# Designing a nanobody against a BON domain-containing protein

The target is a BON domain-containing protein from a Caldilineaceae bacterium.

Target sequence (possibly one domain of the protein): MRIPFLTKRFNDNALDQCVMVSLESDGLIDVTRLAIKSDNGVITIAGRTRNVFEKKRVGNVAQQGLDAAGLRFQQIVDRIVIE

Starting nanobody, numbered sequentially rather than by an antibody scheme: EVQLVESGGGLVQPGGSLRLSCAASGRTDRISAMAWFRQAPGQEREFVAGIGVRSGKILYADSVRGRFTNSRDNSKNTLYLQMNSLRAEDTAVYYCAATLWYTSSELTNPEQYEYWGQGTLVTVSS

Co-folded model of the target and the binder:
Amino acid sequence: MRIPFLTKRFNDNALDQCVMVSLESDGLIDVTRLAIKSDNGVITIAGRTRNVFEKKRVGNVAQQGLDAAGLRFQQIVDRIVIE
Amino acid sequence: EVQLVESGGGLVQPGGSLRLSCAASGRTDRISAMAWFRQAPGQEREFVAGIGVRSGKILYADSVRGRFTNSRDNSKNTLYLQMNSLRAEDTAVYYCAATLWYTSSELTNPEQYEYWGQGTLVTVSS
């Protein structure tokens, strides 16, 4: 049994910021139609993309950015609508 | 869940000043942006001023730039709107709004705000 520390397990503000910076830096994603909300390490990305390839790219870029930053998170939830 | 309560509205003469307050409670540590909107009778809700809590970005509608100052007291989770040089056309119900969603863009779109106060009336009249 692991004894937890009396600190927050996830830094949700850092997760939001890292994901947005990663998406902005990619250059092929229109971030102006996206929104991010993290709650206890569960990162939800919502909004709209123009096609399925951009939608998949958002998830991949977010994952890669979080991994590169070494930030602890639970999962990425994709709620993006294609238009 | 976030609750917002506005205060500070009232009757003031043209050229006068008023300070509005919006007290936030609940999950205030997760608020990403806050803004003031206003609505005059028969008009659509109009953006007045906004602040990106994490970015520190402050934006004003052109109609209020230079006359209104938007600021936030982090210790009290309170958004303020200092309104100077008030005009008759500033008469409206002023609403405080907040969102937990982090975006790269607009503070100006009311559809991006999840939480709204009930409003405070500002009347500018002789």

Every structure and outcome here comes from a model's prediction, not from an experiment.

## Round 1: S105V

Is the S105V variant, changed in CDR3, expected to bind the target less well than the starting design?

Result: No, better binding is predicted.

The binder's S105 only grazes T32, in a target loop, whereas valine packs against it. Valine's branched, nonpolar side chain probably suits the threonine's methyl group. Elsewhere, binder R54 gains packing against target N13, and binder L100 against target K37. The S105V variant becomes the working design.

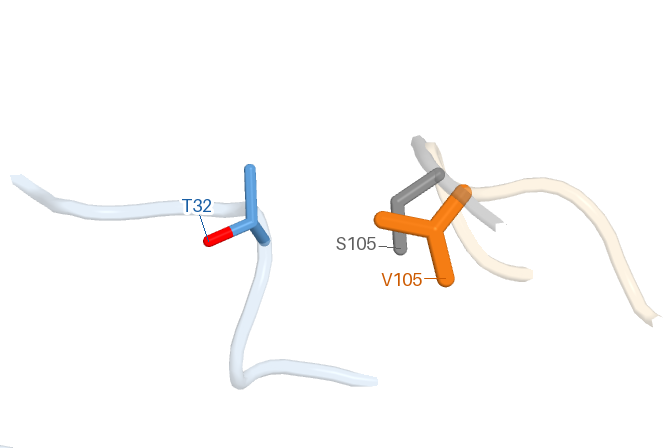
The S105V swap beside target T32, with the old side chain in gray, the new one in orange and target residues in blue. In every panel, a dashed line is a polar contact in that particular model; the text counts only contacts that most of the models share.

## Round 2: E114P

How should the E114P variant, changed in CDR3, rank against the working design in predicted binding?

Result: Far below it.

The binder's E114 forms a salt bridge with K37, on a target strand, in the starting design, though it only brushes that lysine in the working design. Proline makes no lasting contact. So light a touch hardly explains the loss by itself. Removing a negative charge near K37 may matter, and proline's rigid ring may also distort CDR3. E114 stays.

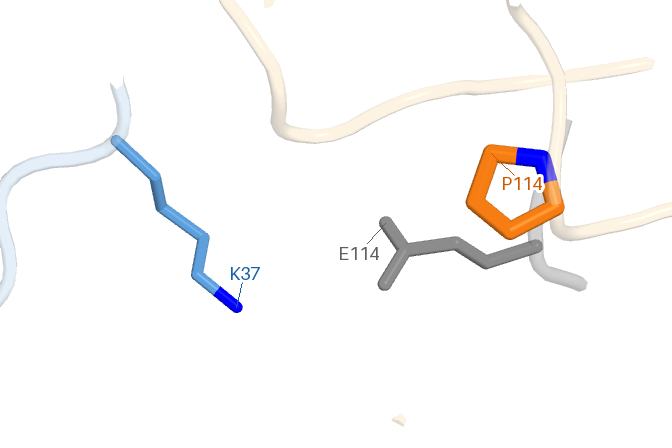
The E114P swap, shown with target K37.

## Round 3: D29N

In predicted binding, is the CDR1 swap D29N an improvement or a regression over the working design?

Result: Neither; it performs on par.

Neither aspartate nor asparagine holds a steady contact with the target here. The swap removes a charge while keeping nearly the same shape, which suggests that this charge matters little. The working design keeps D29.

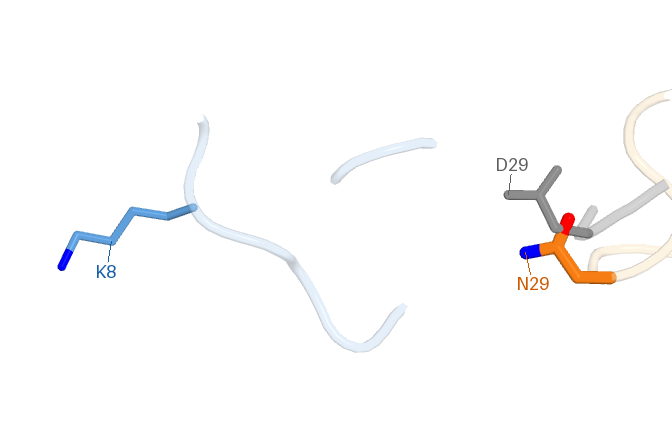
The D29N swap, shown with target K8.

## Round 4: S104R

Is weaker binding predicted for the CDR3 swap S104R than for the working design?

Result: No, the prediction is for better binding.

The binder's S104 packs against target M20 and hydrogen-bonds to the backbone of target V31. Arginine gives up that hydrogen bond but lies against M20, E24 and V31, and forms a salt bridge with E24 on the target's helix. Its long stem seems to suit the nonpolar patch while its charged tip reaches the acid. Although binder R54 loses its packing against target N13, S104R joins S105V in the working design.

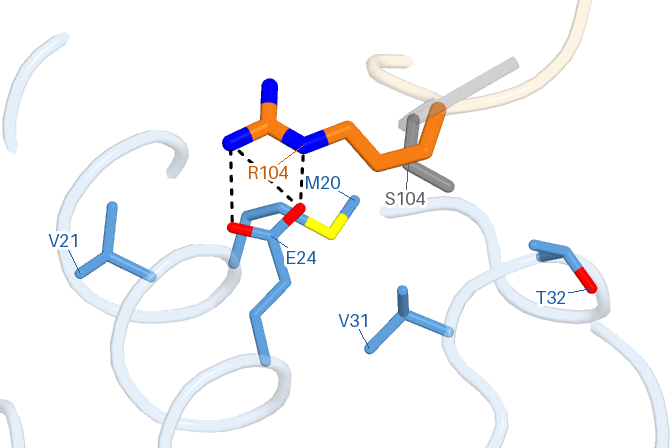
The S104R swap among target M20, V21, E24, V31 and T32.

## Round 5: Y102F

Where should the CDR3 swap Y102F rank against the working design in modelled binding?

Result: Level with it.

The binder's Y102 rests against D16 and M20 on the target's helix, hydrogen-bonds to Q17, and makes a backbone-to-backbone hydrogen bond with I36 on a target strand. Phenylalanine lacks the hydroxyl and loses only the bond to Q17. The ring and backbone therefore appear to do most of the work. With nothing gained, Y102 stays.

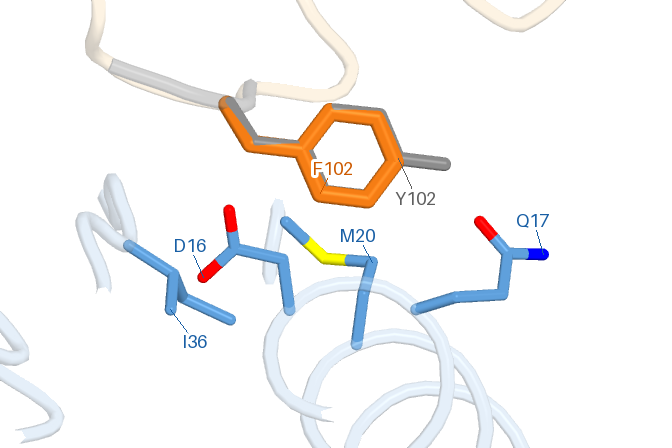
The Y102F swap among target D16, Q17, M20 and I36.

## Round 6: R104A

Does the CDR3 swap R104A improve on the working design's predicted binding, or set it back?

Result: It sets it back.

Alanine still touches target M20 and V31, but it is too short to reach E24, so both the packing and the salt bridge there disappear. Binder R54 regains its packing against target N13, which does not make up the difference. This points to the E24 interaction as a large part of arginine's value. R104 is retained.

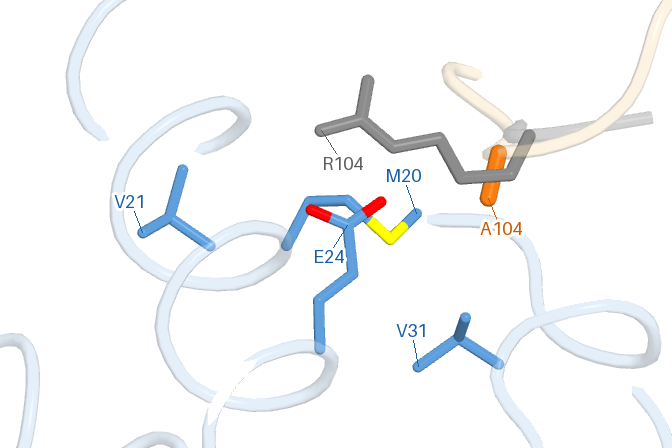
The R104A swap, shown with target M20, V21, E24 and V31.

## Round 7: R30Y

Would one expect the CDR1 swap R30Y to leave binding weaker than in the working design?

Result: Yes, weaker binding is predicted.

The binder's R30 links the target's helix and strand. It packs against D12, hydrogen-bonds to N13 and the backbone of S38, and forms a salt bridge with D16. Tyrosine engages only D12, through packing and a hydrogen bond, while binder Y102 picks up packing against target Q17. A neutral ring probably cannot replace arginine's charge and spread of hydrogen-bond donors at this acidic spot. R30 stays.

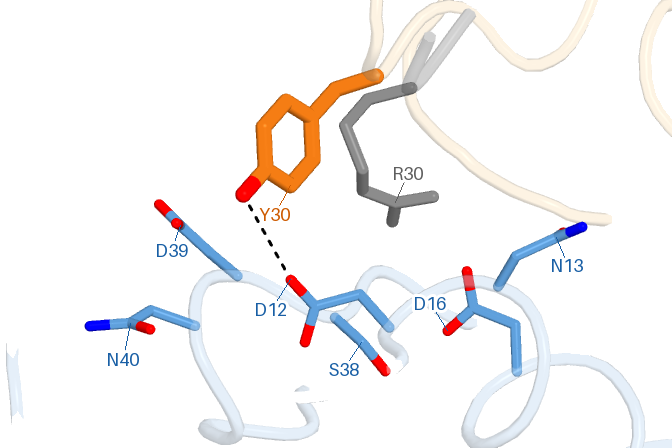
The R30Y swap, shown with target D12, N13, D16, S38, D39 and N40.

## Round 8: R104N

How should the R104N variant, changed in CDR3, rank against the working design in computed binding?

Result: Below it.

Asparagine keeps the contact with target M20 and hydrogen-bonds to E24, but loses arginine's salt bridge and its packing against E24 and V31. Reaching E24 with a short, neutral side chain does not seem to be enough. Together with the alanine variant, this suggests a need for length, positive charge or both. The working design keeps R104.

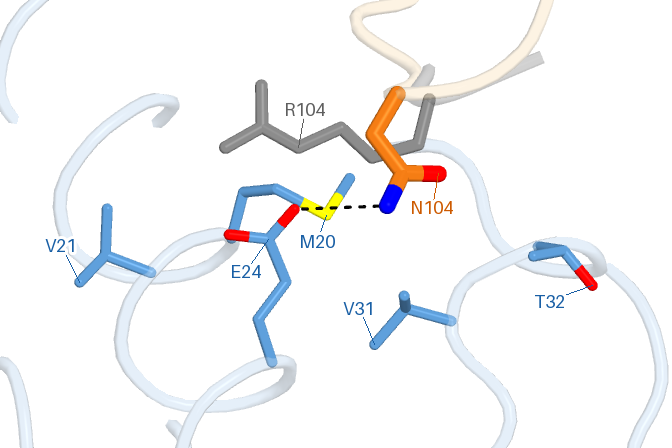
The R104N swap among target M20, V21, E24, V31 and T32.

## Round 9: L100G

For predicted binding, is the CDR3 swap L100G a step forward or back from the working design?

Result: Neither; the two are about even.

The binder's L100 packs against target K37, while glycine only skims I36 and K37. Elsewhere, binder R54 gains packing against target N13, and binder Y102 against target Q17. Either the leucine contributes little or these gains offset its loss. L100 remains.

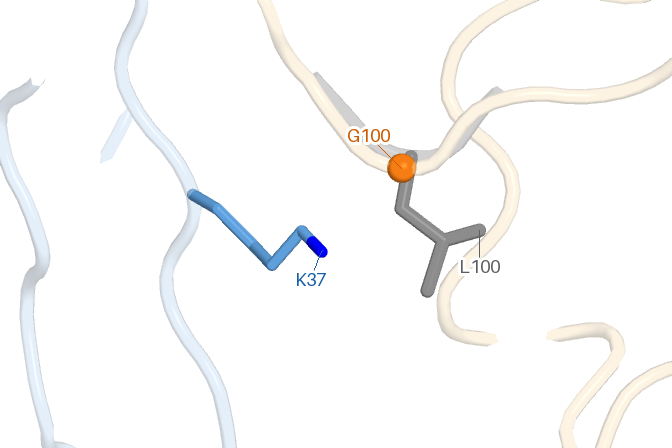
The L100G swap beside target K37.

## Round 10: T103K

Is the T103K variant, changed in CDR3, predicted to bind less well than the working design?

Result: Yes, much weaker binding is expected.

Threonine and lysine both pack against A35 on a target strand, so the local contact does not explain the drop. Elsewhere, the salt bridge between binder E114 and target K37 is lost, while binder R54 gains packing against target N13. One possibility is that threonine, branched close to the backbone, holds CDR3 in a shape that lysine does not support. T103 stays.

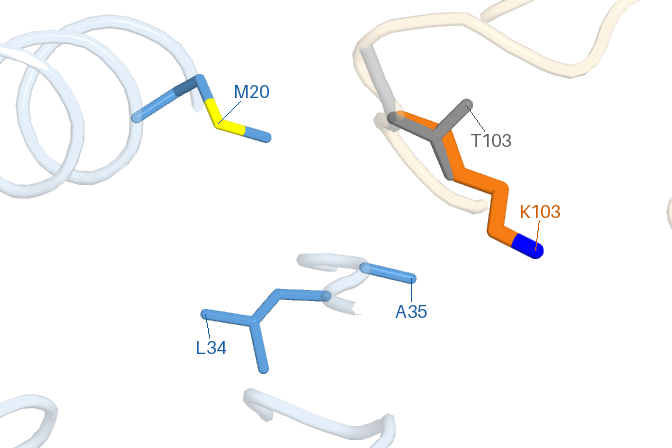
The T103K swap, shown with target M20, L34 and A35.

## Round 11: R54N

Where should the CDR2 swap R54N place against the working design in predicted binding?

Result: Far below it.

The binder's R54 hydrogen-bonds to N13 and forms a salt bridge with D16, both on the target's helix. The shorter, uncharged asparagine makes only glancing contact with N13 and Q17, and new packing between binder Y102 and target Q17 does not compensate. The acidic stretch of helix appears to favor a long, positive partner here, as it does at binder position 30. R54 is retained.

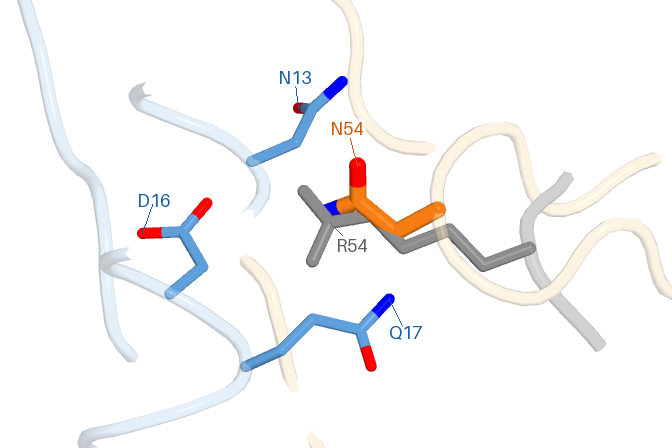
The R54N swap near target N13, D16 and Q17.

## Round 12: R30M

In modelled binding, is the CDR1 swap R30M an improvement or a regression over the working design?

Result: A large regression.

Methionine keeps none of arginine's contacts with target D12, N13, D16 and S38, and the binder shifts on the target. Binder L100 and E114 lose their contacts with target K37, and binder T103 loses target A35. Methionine is long and flexible but uncharged and a poor hydrogen-bond partner, so R30's polar tip probably helps fix the whole pose. Tyrosine's remaining hold on D12 may explain its smaller loss. R30 stays.

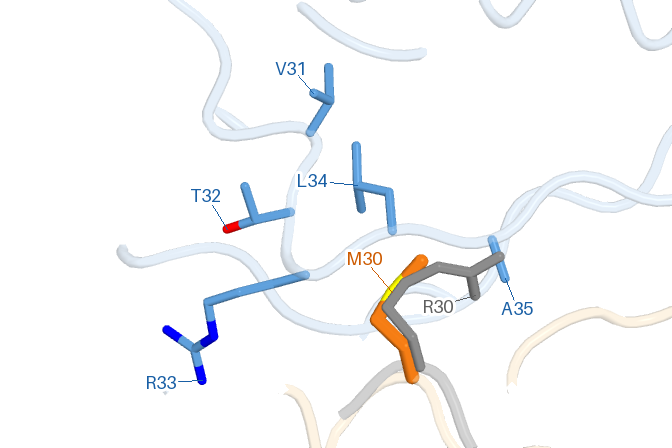
The R30M swap, with the old binder laid onto the new pose and target V31, T32, R33, L34 and A35 drawn.

## Round 13: E114Y

Would one expect the CDR3 swap E114Y to weaken binding relative to the working design?

Result: Yes, far weaker binding is predicted.

The binder's E114 forms a salt bridge with target K37 in the working design. With tyrosine, the model cannot place the binder reliably, so no new contacts can be described. Proline and tyrosine differ greatly in shape, yet both remove the negative charge and both fare poorly, which suggests that an acid near K37 matters. E114 remains.

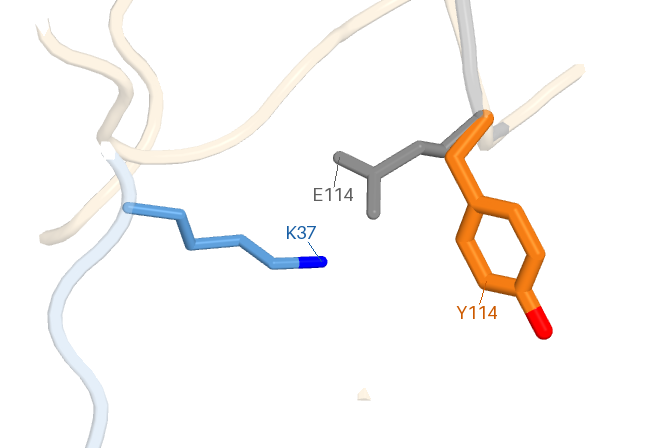
The E114Y swap near target K37, with the variant laid onto the earlier design's pose.

## Round 14: R104K

How should the R104K variant, changed in CDR3, rank against the working design in expected binding?

Result: Level with it.

Lysine preserves the packing against target M20 and E24 and the salt bridge with E24, losing only the contact with V31. Alanine keeps V31 and fares worse, so that contact looks secondary. What arginine and lysine share, and serine, alanine and asparagine lack, is a long side chain with a positive tip. The working design keeps R104.

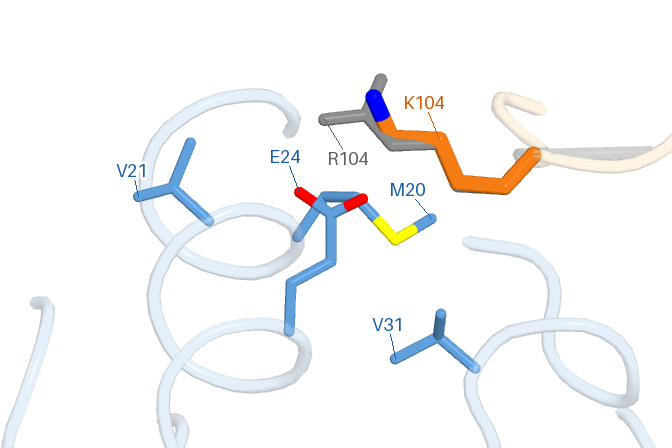
The R104K swap, shown with target M20, V21, E24 and V31.

## Round 15: Q112D

In predicted binding, is the CDR3 swap Q112D a gain or a loss over the working design?

Result: A gain.

Neither glutamine nor aspartate makes a lasting contact with the target, and binder R54 even loses its hydrogen bond to target N13. The contacts do not account for the improvement. An effect on loop shape or longer-range electrostatics is possible but unproven. Q112D joins S104R and S105V in the working design.

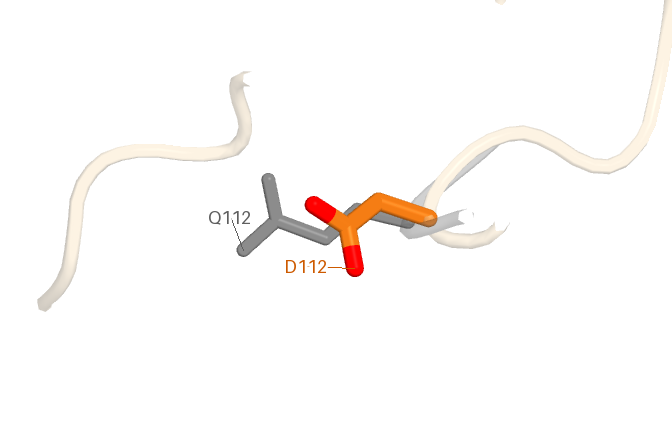
The Q112D swap, with no target residue close enough to be drawn.

## Round 16: T103N

Is the T103N variant, changed in CDR3, expected to bind less well than the working design?

Result: Yes, much weaker binding is predicted.

Asparagine packs against target A35, as threonine does, while neighboring binder Y102 loses its hydrogen bond to target Q17. That loss is unlikely to be the whole cause, since Y102F gives up the same bond without apparent cost. Asparagine and lysine both lack threonine's branch next to the backbone, so loop shape or close fit is a plausible, unconfirmed explanation. T103 stays.

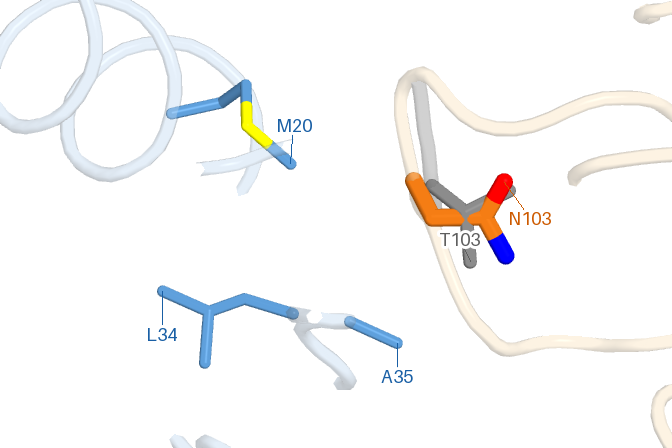
The T103N swap, shown with target M20, L34 and A35.

## The final design

The best design overall carries S104R, S105V and Q112D. It is predicted to bind far better than the starting nanobody, and its interface is modelled with confidence.

Final sequence: EVQLVESGGGLVQPGGSLRLSCAASGRTDRISAMAWFRQAPGQEREFVAGIGVRSGKILYADSVRGRFTNSRDNSKNTLYLQMNSLRAEDTAVYYCAATLWYTRVELTNPEDYEYWGQGTLVTVSS

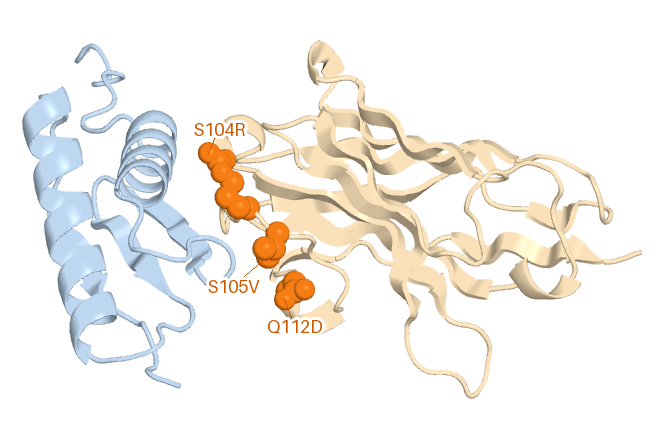
The whole final complex, with the target in pale blue, the binder in pale orange and the side chains that differ from the start as orange spheres.

## What this target wants from a binder

The predictions favor long, positive side chains facing the acidic residues of the target's helix. Binder R30 and R54 both pair with target D16, and R30 also ties in D12, N13 and S38. At binder position 104, arginine or lysine lies across target M20 and reaches E24. Binder R27 forms salt bridges with target D12 and D39, though no swap tests its importance.

Along the target's strands, the predictions favor an acid at binder position 114 opposite K37, and threonine at 103 against A35. Binder W101, also untested, covers target A35, I36, K37, T44 and A46. An aromatic ring at binder position 102, tyrosine or phenylalanine, rests on target D16 and M20 while its backbone bonds to I36. Valine is preferred to serine at binder position 105, beside target T32, and aspartate to glutamine at 112, for reasons the contacts leave open.

Asparagine at binder position 29 and glycine at 100 are tolerated but bring no predicted gain. The predictions argue against neutralizing binder positions 30, 54 or 114, placing a short, neutral side chain at 104, or replacing T103 with lysine or asparagine.